# Side-chain replacements in a minibinder for Protein ALP1-like isoform X1

The target was Protein ALP1-like isoform X1, from an arthropod.

Target sequence, possibly a single domain: MTSWQFPNCLGAIDGRHMRIQAPRNSGSNFFNYKQFFSMVMMATCDAQYKFTWVDVGQFGSISDGGVWANTDFADDLASGNVSLPDPSPIPGKERPFPYVFVGDEAFPLTEYMMRPYPRKTLTDENRIFNYRLSRARRVIENTFGILTARWKILHRPLAMSPTNCENIFKVLPCLHKLIMMGEKGKN

Starting binder sequence: GLEEERKRLIRELKEAFEEYNDIVEQYYDSTSEKERARLYKLISEGLKKMVSIKDKGKEVDRKLQ

The predicted pose of the binder on its target:
């Protein structure tokens, strides 16, 4: 049983703008809405702050929803090529509910992807749903926070080619998972 | 045995991680493009080393299953 605070949660998903210095001859491709240069790391995590899937390298100028739509993982989910657990009842209910990823408003609402209700539609029930979803989403935010704290190279914009930046950003989540597992294995 | 090899690999990973962090600090302190290029190569080599240790650890874990 995961320690998620959202029932039937497969994982939390979010994108992180990995800061780079403006690459030569790149125009505004890597310039994001927060007004710095970046490439996007889109990732899912488990309840134990480990990355379970990562997509790195898309331009910082692309919206989080656009980045998600461009990934092979999004295509595989949409086409049914990902093996998901069968729906199961949640506490206090007998009717089965699907297992889902939890994301923010940038992600599409689907059978396997939950997002917050808009402010215009907030009822007491929807407000409670949004609260539980935001608590679950803190896990991916904290996972990125742990990553950044562990790897000091992420504290300043990388002054490297986009290919070299992508390679570094792809390796760090894998090492993050291994190092965290090794620390727990000591006990 | 395999358990001893697993422990050795974890120790090697921690040592490689410490060496890597030292190189990263030098990268942040660098003020020249030439020095940054040299340090980038060392960063890349350090990451490859840690990935290699990670891969060996996965193989040992597979054999222990």
């Amino acid at each position: 049983m995961t320690s998620w605070q959202f029932p039937n949660c497969l994982g939390a998903i979010d994108g992180r703008h990995m800061r780079i210095q403006a690459p030569r001859n790149s125009g505004s491709n890597f310039f994001n809405y927060k007004q710095f240069f970046s490439m996007v790391m889109m990732a899912t995590c488990d309840a134990q702050y480990k990355f379970t899937w990562v997509d790195v390298g898309q331009f910082g100028s692309i919206s989080d929803g656009g980045v998600w739509a461009n990934t092979d993982f999004a295509d595989d989910l949409a086409s049914g090529n990902v093996s998901l657990p069968d729906p199961s009842p949640i506490p206090g209910k007998e009717r089965p509910f699907p297992y889902v990823f939890v994301g923010d408003e940038a992600f599409p609402l689907t059978e396997y992807m939950m997002r917050p209700y808009p402010r215009k539609t907030l009822t007491d029930e929807n407000r409670i749903f949004n609260y539980r979803l935001s608590r679950a989403r803190r896990v991916i935010e904290n996972t990125f926070g742990i990553l950044t704290a562990r790897w000091k190279i992420l504290h300043r914009p990388l002054a490297m080619s986009p290919t070299n930046c992508e390679n570094i950003f792809k390796v760090l989540p894998c090492l993050h998972k291994l190092i965290m597992m090794g620390e727990k294995g000591k006990n | 045995g395999l358990e001893e090899e697993r422990k050795r690999l974890i120790r090697e990973l921690k040592e490689a991680f410490e060496e890597y962090n030292d190189i990263v600090e030098q990268y942040y302190d660098s003020t020249s493009e030439k020095e940054r290029a040299r340090l980038y190569k060392l960063i890349s080599e350090g990451l490859k080393k840690m990935v290699s240790i990670k891969d060996k650890g996965k193989e040992v874990d597979r054999k222990l299953q």

All structures here were modeled, and the effects on binding are estimates that no experiment has tested.

## Trial 1: Val24Trp

Val24Trp gave a poorer predicted binder than the starting design, which remained the template. Val24, on the binder's first helix, had rested against the target's Lys152 and Ile153. The variant could not be placed reliably, perhaps because tryptophan's double ring was too bulky for a site that accommodated valine.

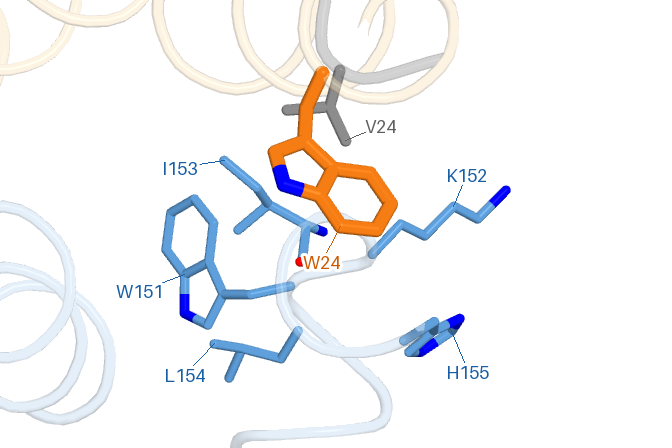
Val24Trp overlaid on the template's pose, with the old side chain gray, the new one orange and target residues Trp151 to His155 blue. The close-ups each come from a single predicted structure, whose polar contacts are dashed; the description keeps to bonds found in a majority of the models.

## Trial 2: Leu13Met + Ile43Met + Met50Ile

With Leu13Met + Ile43Met + Met50Ile, the design was a poorer predicted binder and was dropped. Binder Leu13 had touched target Leu178. On the binder's second helix, Ile43 had met the target's Ile153, and Met50 its Trp151 and Leu175. No dependable pose emerged. All three replacements stayed hydrophobic, suggesting that shape mattered in at least one position.

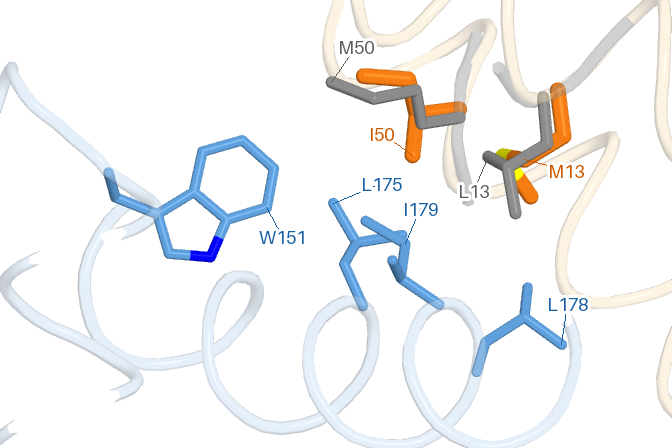
Leu13Met and Met50Ile overlaid on the template's pose, near target Trp151, Leu175, Leu178 and Ile179.

## Trial 3: Tyr27Met + Tyr28Glu + Leu47Met

Tyr27Met + Tyr28Glu + Leu47Met made a poorer predicted binder, leaving the template unchanged. Both binder tyrosines had hydrogen-bonded to the target's backbone, Tyr27 at Ala159 and Tyr28 along Lys152 to Arg156, while binder Leu47 lay against target Ile168 and Val171. The variant's placement was uncertain. Losing the tyrosines' rings and hydroxyls was a plausible cause, though neither was changed alone.

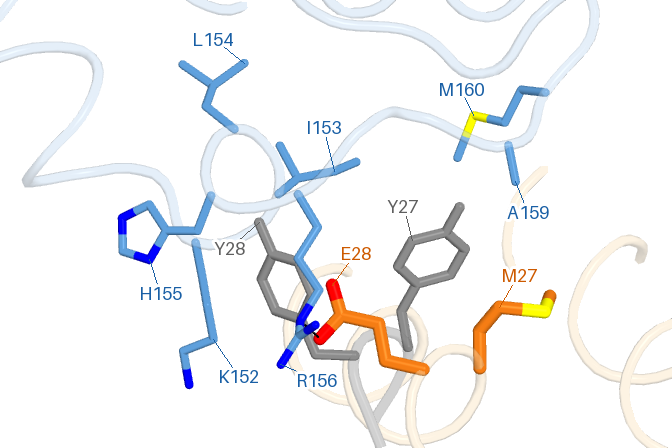
Tyr28Glu and Tyr27Met with target residues Lys152 to Arg156, Ala159 and Met160.

## Trial 4: Ala37Lys

The Ala37Lys variant was about as good a predicted binder as the template and was not kept. Neither side chain at this second-helix position made lasting contact with the target. Some contacts elsewhere disappeared, including binder Phe17's with target Arg150, at little apparent cost.

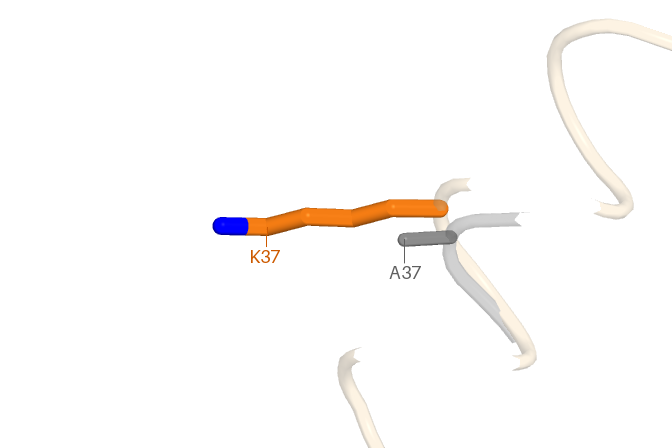
Ala37Lys, with no target residue near enough to be drawn.

## Trial 5: Phe17His + Tyr20Phe + Asp55Glu

Phe17His + Tyr20Phe + Asp55Glu produced a far better predicted binder, which became the template. On the first helix, His17 kept phenylalanine's contacts with target Arg150, Trp151 and Ile179, and its polar ring added a hydrogen bond to the Arg150 backbone. Binder Phe20, lacking tyrosine's hydroxyl, touched target Ile153 as well as Trp151, a nonpolar pair that may suit a plain ring. Position 55 had no steady partner before or after.

Binder Asn21 also gained a bond to target Arg150's backbone, while binder Tyr28 lost some of its bonds. No single replacement could be given the credit.

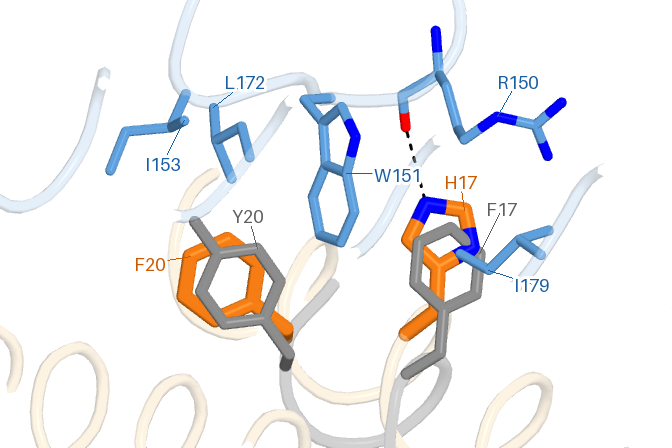
Phe17His and Tyr20Phe among target Arg150, Trp151, Ile153, Leu172 and Ile179.

## Trial 6: Phe20Leu + Asn21Ser + Glu25Gly

Phe20Leu + Asn21Ser + Glu25Gly yielded a far poorer predicted binder and was discarded. Leucine at binder position 20 kept target Ile153 but lost Trp151. Serine, shorter than asparagine, gave up the hydrogen bonds to the target's backbone at Arg150 and Lys152, and glycine removed the salt bridge to target Lys152. The binder shifted, probably because several neighboring anchors went at once.

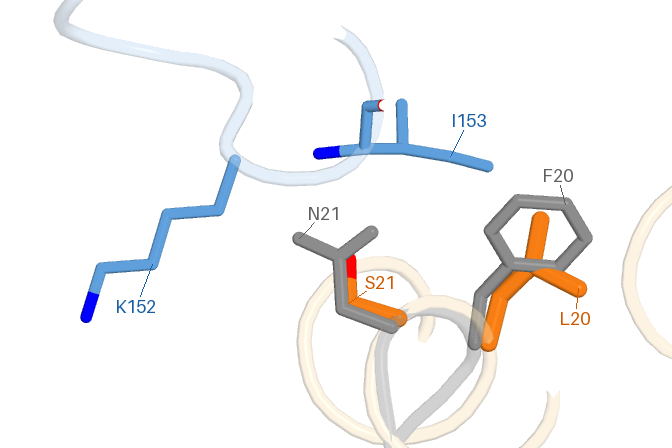
Asn21Ser and Phe20Leu near target Lys152 and Ile153, with the old binder overlaid on the new pose.

## Trial 7: Lys14Leu

Lys14Leu made the design a better predicted binder and was carried forward. On the first helix, Lys14 had found no stable partner, whereas leucine settled against target Gly182. Glycine leaves its backbone exposed, and covering that surface with a nonpolar side chain likely extended the interface.

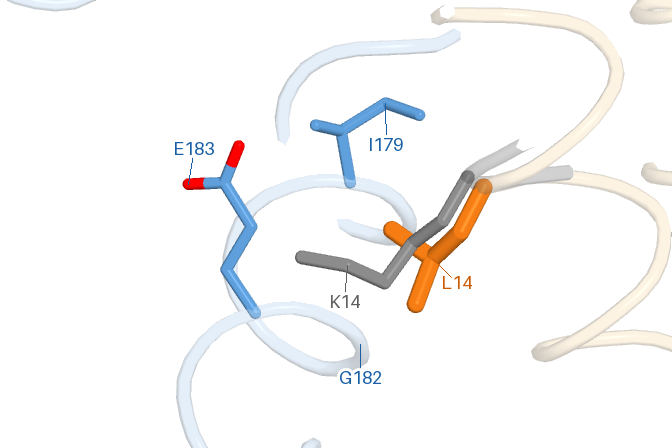
Lys14Leu beside target Ile179, Gly182 and Glu183.

## Trial 8: Leu14Phe + Phe20Ile

The Leu14Phe + Phe20Ile variant was a poorer predicted binder, so the template stood. The larger Phe14 contacted the target's charged Glu183 and Lys186 in place of Gly182. Binder Ile20 held target Trp151 but lost Ile153, the reverse of leucine in trial 6. Neither aliphatic residue spanned both partners as phenylalanine had, though either replacement could have caused this decline.

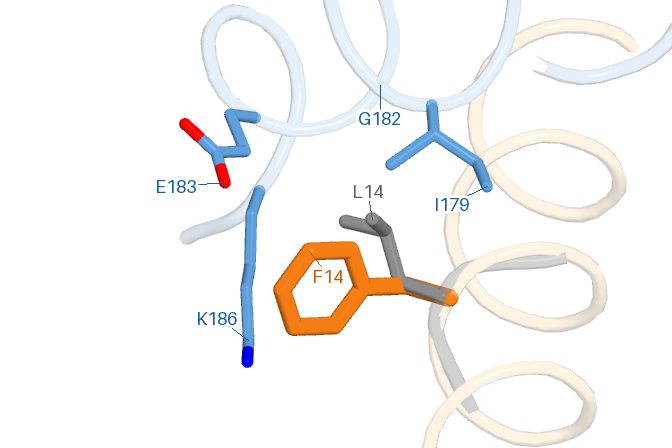
Leu14Phe with target Ile179, Gly182, Glu183 and Lys186.

## Trial 9: His17Tyr + Glu25Tyr

His17Tyr + Glu25Tyr resulted in a far poorer predicted binder and was set aside. In a shifted pose, binder Tyr17 lay against target Trp151, Leu172 and Leu175, without histidine's bond to target Arg150. Binder Tyr25 exchanged the salt bridge with target Lys152 for a backbone hydrogen bond. Extra bulk at 17, lost charge at 25, or both may have been responsible.

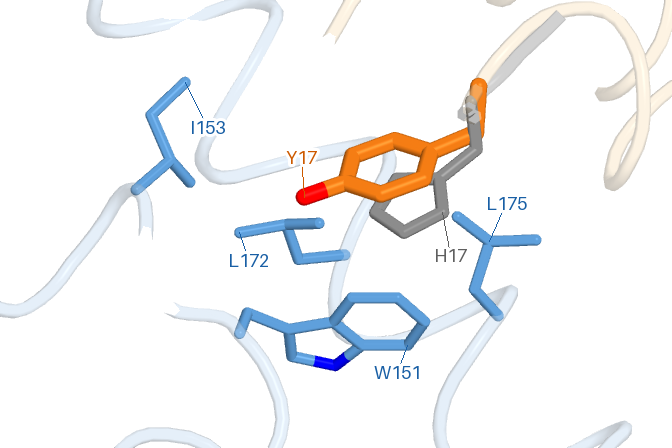
His17Tyr near target Trp151, Ile153, Leu172 and Leu175, with the old binder overlaid on the new pose.

## Trial 10: Lys49Tyr + Lys54Leu

Lys49Tyr + Lys54Leu, both on the second helix, gave a better predicted binder and a new template. Position 49 made no persistent target contact with either residue. Binder Lys54 had lain against target Cys174, Leu175 and Leu178. Leucine kept the first two and removed a charge from this nonpolar patch, a plausible benefit that was not tested alone.

Elsewhere, binder Ile10 and Leu13 gained target Leu178 and Leu175, respectively. Binder His17 lost its bond to target Arg150, so that bond appeared dispensable.

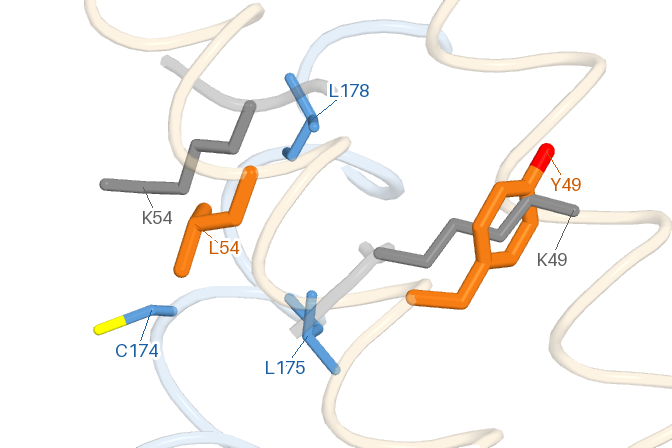
Lys54Leu and Lys49Tyr with target Cys174, Leu175 and Leu178.

## Trial 11: Asn21Leu

Asn21Leu alone made a far poorer predicted binder and was not retained. The asparagine's amide had hydrogen-bonded to the target's backbone at Arg150 and Lys152. Leucine, similar in size but unable to form such bonds, touched target Trp151 instead. The binder moved, and its Leu13 lost target Leu178 and Ile179, suggesting that the amide had held the first helix in register.

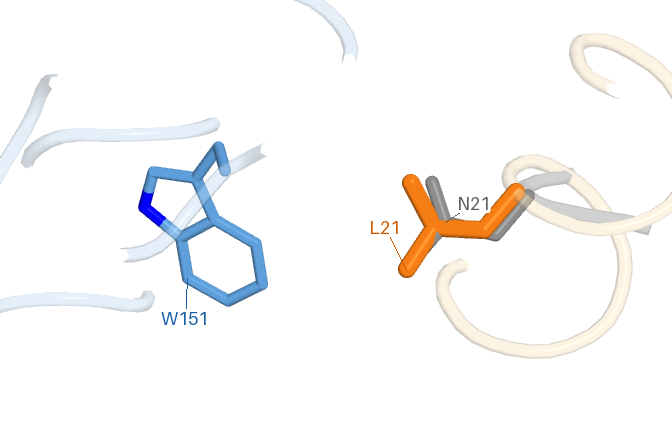
Asn21Leu beside target Trp151, with the old binder overlaid on the new pose.

## Trial 12: Leu54Arg + Glu55Asp

With Leu54Arg + Glu55Asp, the design was a poorer predicted binder, and neither replacement was kept. Arginine at binder position 54 retained target Leu175 but lost Cys174, while position 55 still lacked a steady partner. Returning a charge to the nonpolar patch was the likelier cause, consistent with trial 10, although Glu55Asp could have contributed.

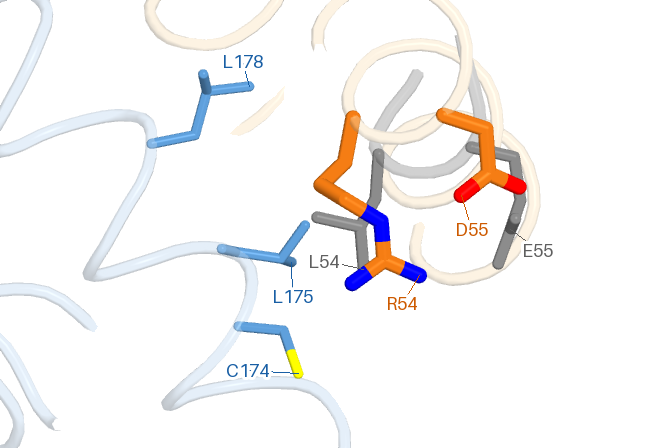
Leu54Arg and Glu55Asp with target Cys174, Leu175 and Leu178.

## Trial 13: His17Asp

The His17Asp variant was a far poorer predicted binder and was dropped. Histidine's ring had rested on target Arg150 and Trp151. Aspartate hydrogen-bonded to that tryptophan and touched target Leu175, but the pose changed and binder Phe20 lost its hold on the tryptophan. A small, charged group seemed a weak substitute for a ring here.

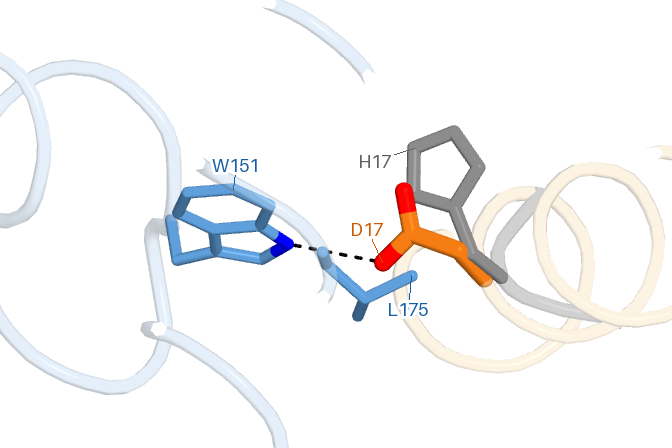
His17Asp near target Trp151 and Leu175, with the old binder overlaid on the new pose.

## Trial 14: Ile10Met + Leu14Gly + Tyr28Met

Ile10Met + Leu14Gly + Tyr28Met gave a far poorer predicted binder, so the template stayed. Binder Ile10 had touched target Leu178 and Gly182, and binder Leu14 had by then settled on target Ile179. Neither replacement kept a stable contact, and glycine may also have loosened the helix. Binder Met28 touched target Arg156 and Leu158 but lacked tyrosine's hydrogen bonds. The pose shifted, perhaps because both ends of the first helix's contact surface had weakened.

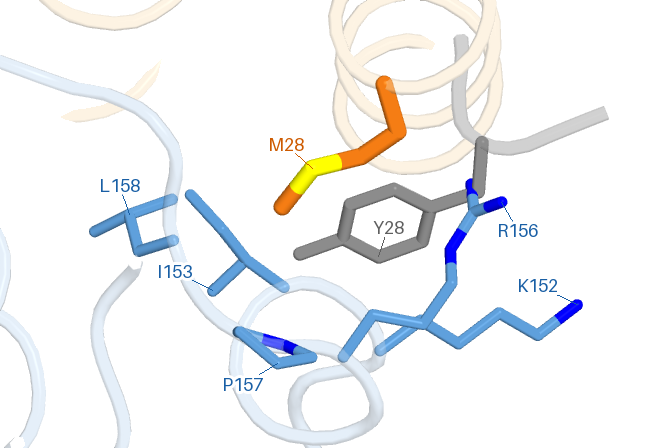
Tyr28Met with target Lys152, Ile153, Arg156, Pro157 and Leu158.

## Trial 15: Tyr40Val + Met50Tyr

Tyr40Val + Met50Tyr made a poorer predicted binder and was not adopted. On the second helix, Val40 still touched target Met160 but could not reproduce tyrosine's hydrogen bond to target Asn164. Binder Tyr50 met the same target residues as methionine, Trp151 and Leu175, while neighboring binder Val51 lost target Val171. The missing bond or the stiffer, bulkier ring could explain the result.

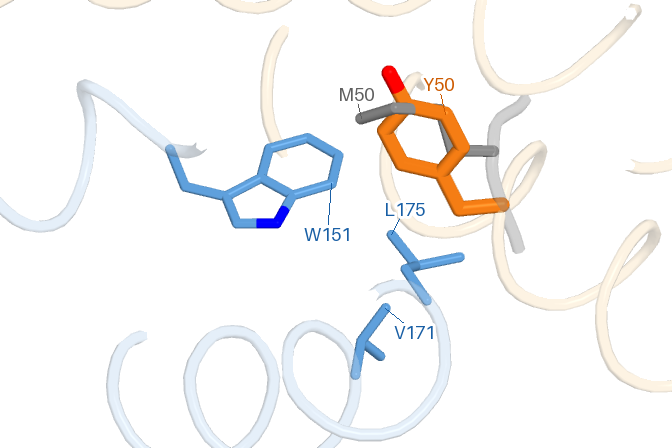
Met50Tyr beside target Trp151, Val171 and Leu175.

## The final design

The best design came from trial 10 and was a far better predicted binder than the start, with a confidently modeled interface. It carried Lys14Leu + Phe17His + Tyr20Phe + Lys49Tyr + Lys54Leu + Asp55Glu.

Final sequence: GLEEERKRLIRELLEAHEEFNDIVEQYYDSTSEKERARLYKLISEGLKYMVSILEKGKEVDRKLQ

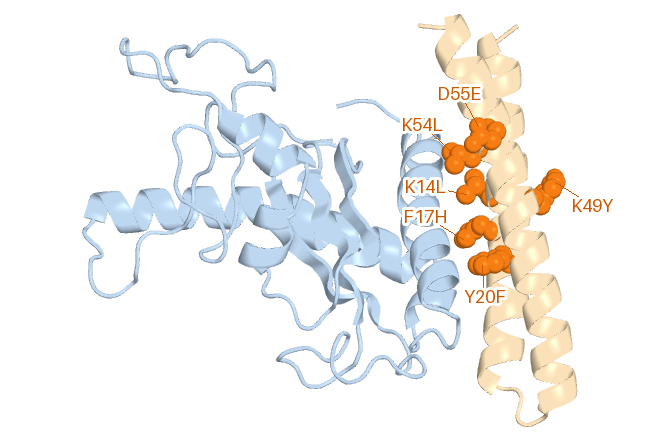
The whole final complex, with the target pale blue, the binder pale orange and side chains that differ from the start as orange spheres.

## What this target wants from a binder

The predictions favored nonpolar side chains along the target helix from Ile168 to Gly182, supplied by binder Ile10, Leu13, Leu14, Leu47, Met50, Val51 and Leu54. Around target Trp151, they favored modest rings, with histidine at binder position 17 and phenylalanine at 20, and a compact valine nearby at 24.

Favored designs also had polar anchors. Binder Asn21 and Tyr28 bonded to the target's backbone and binder Tyr40 to target Asn164, while binder Glu25 and Asp29 formed salt bridges with target Lys152 and Arg156, respectively.

Single replacements gave the clearest guidance: the predictions preferred leucine over lysine at binder position 14, and disfavored aspartate at 17, leucine at 21 and tryptophan at 24. Combined replacements argued more tentatively against aliphatic residues at 20, a positive charge at 54, and removing the acid at 25 or the tyrosines at 28 and 40.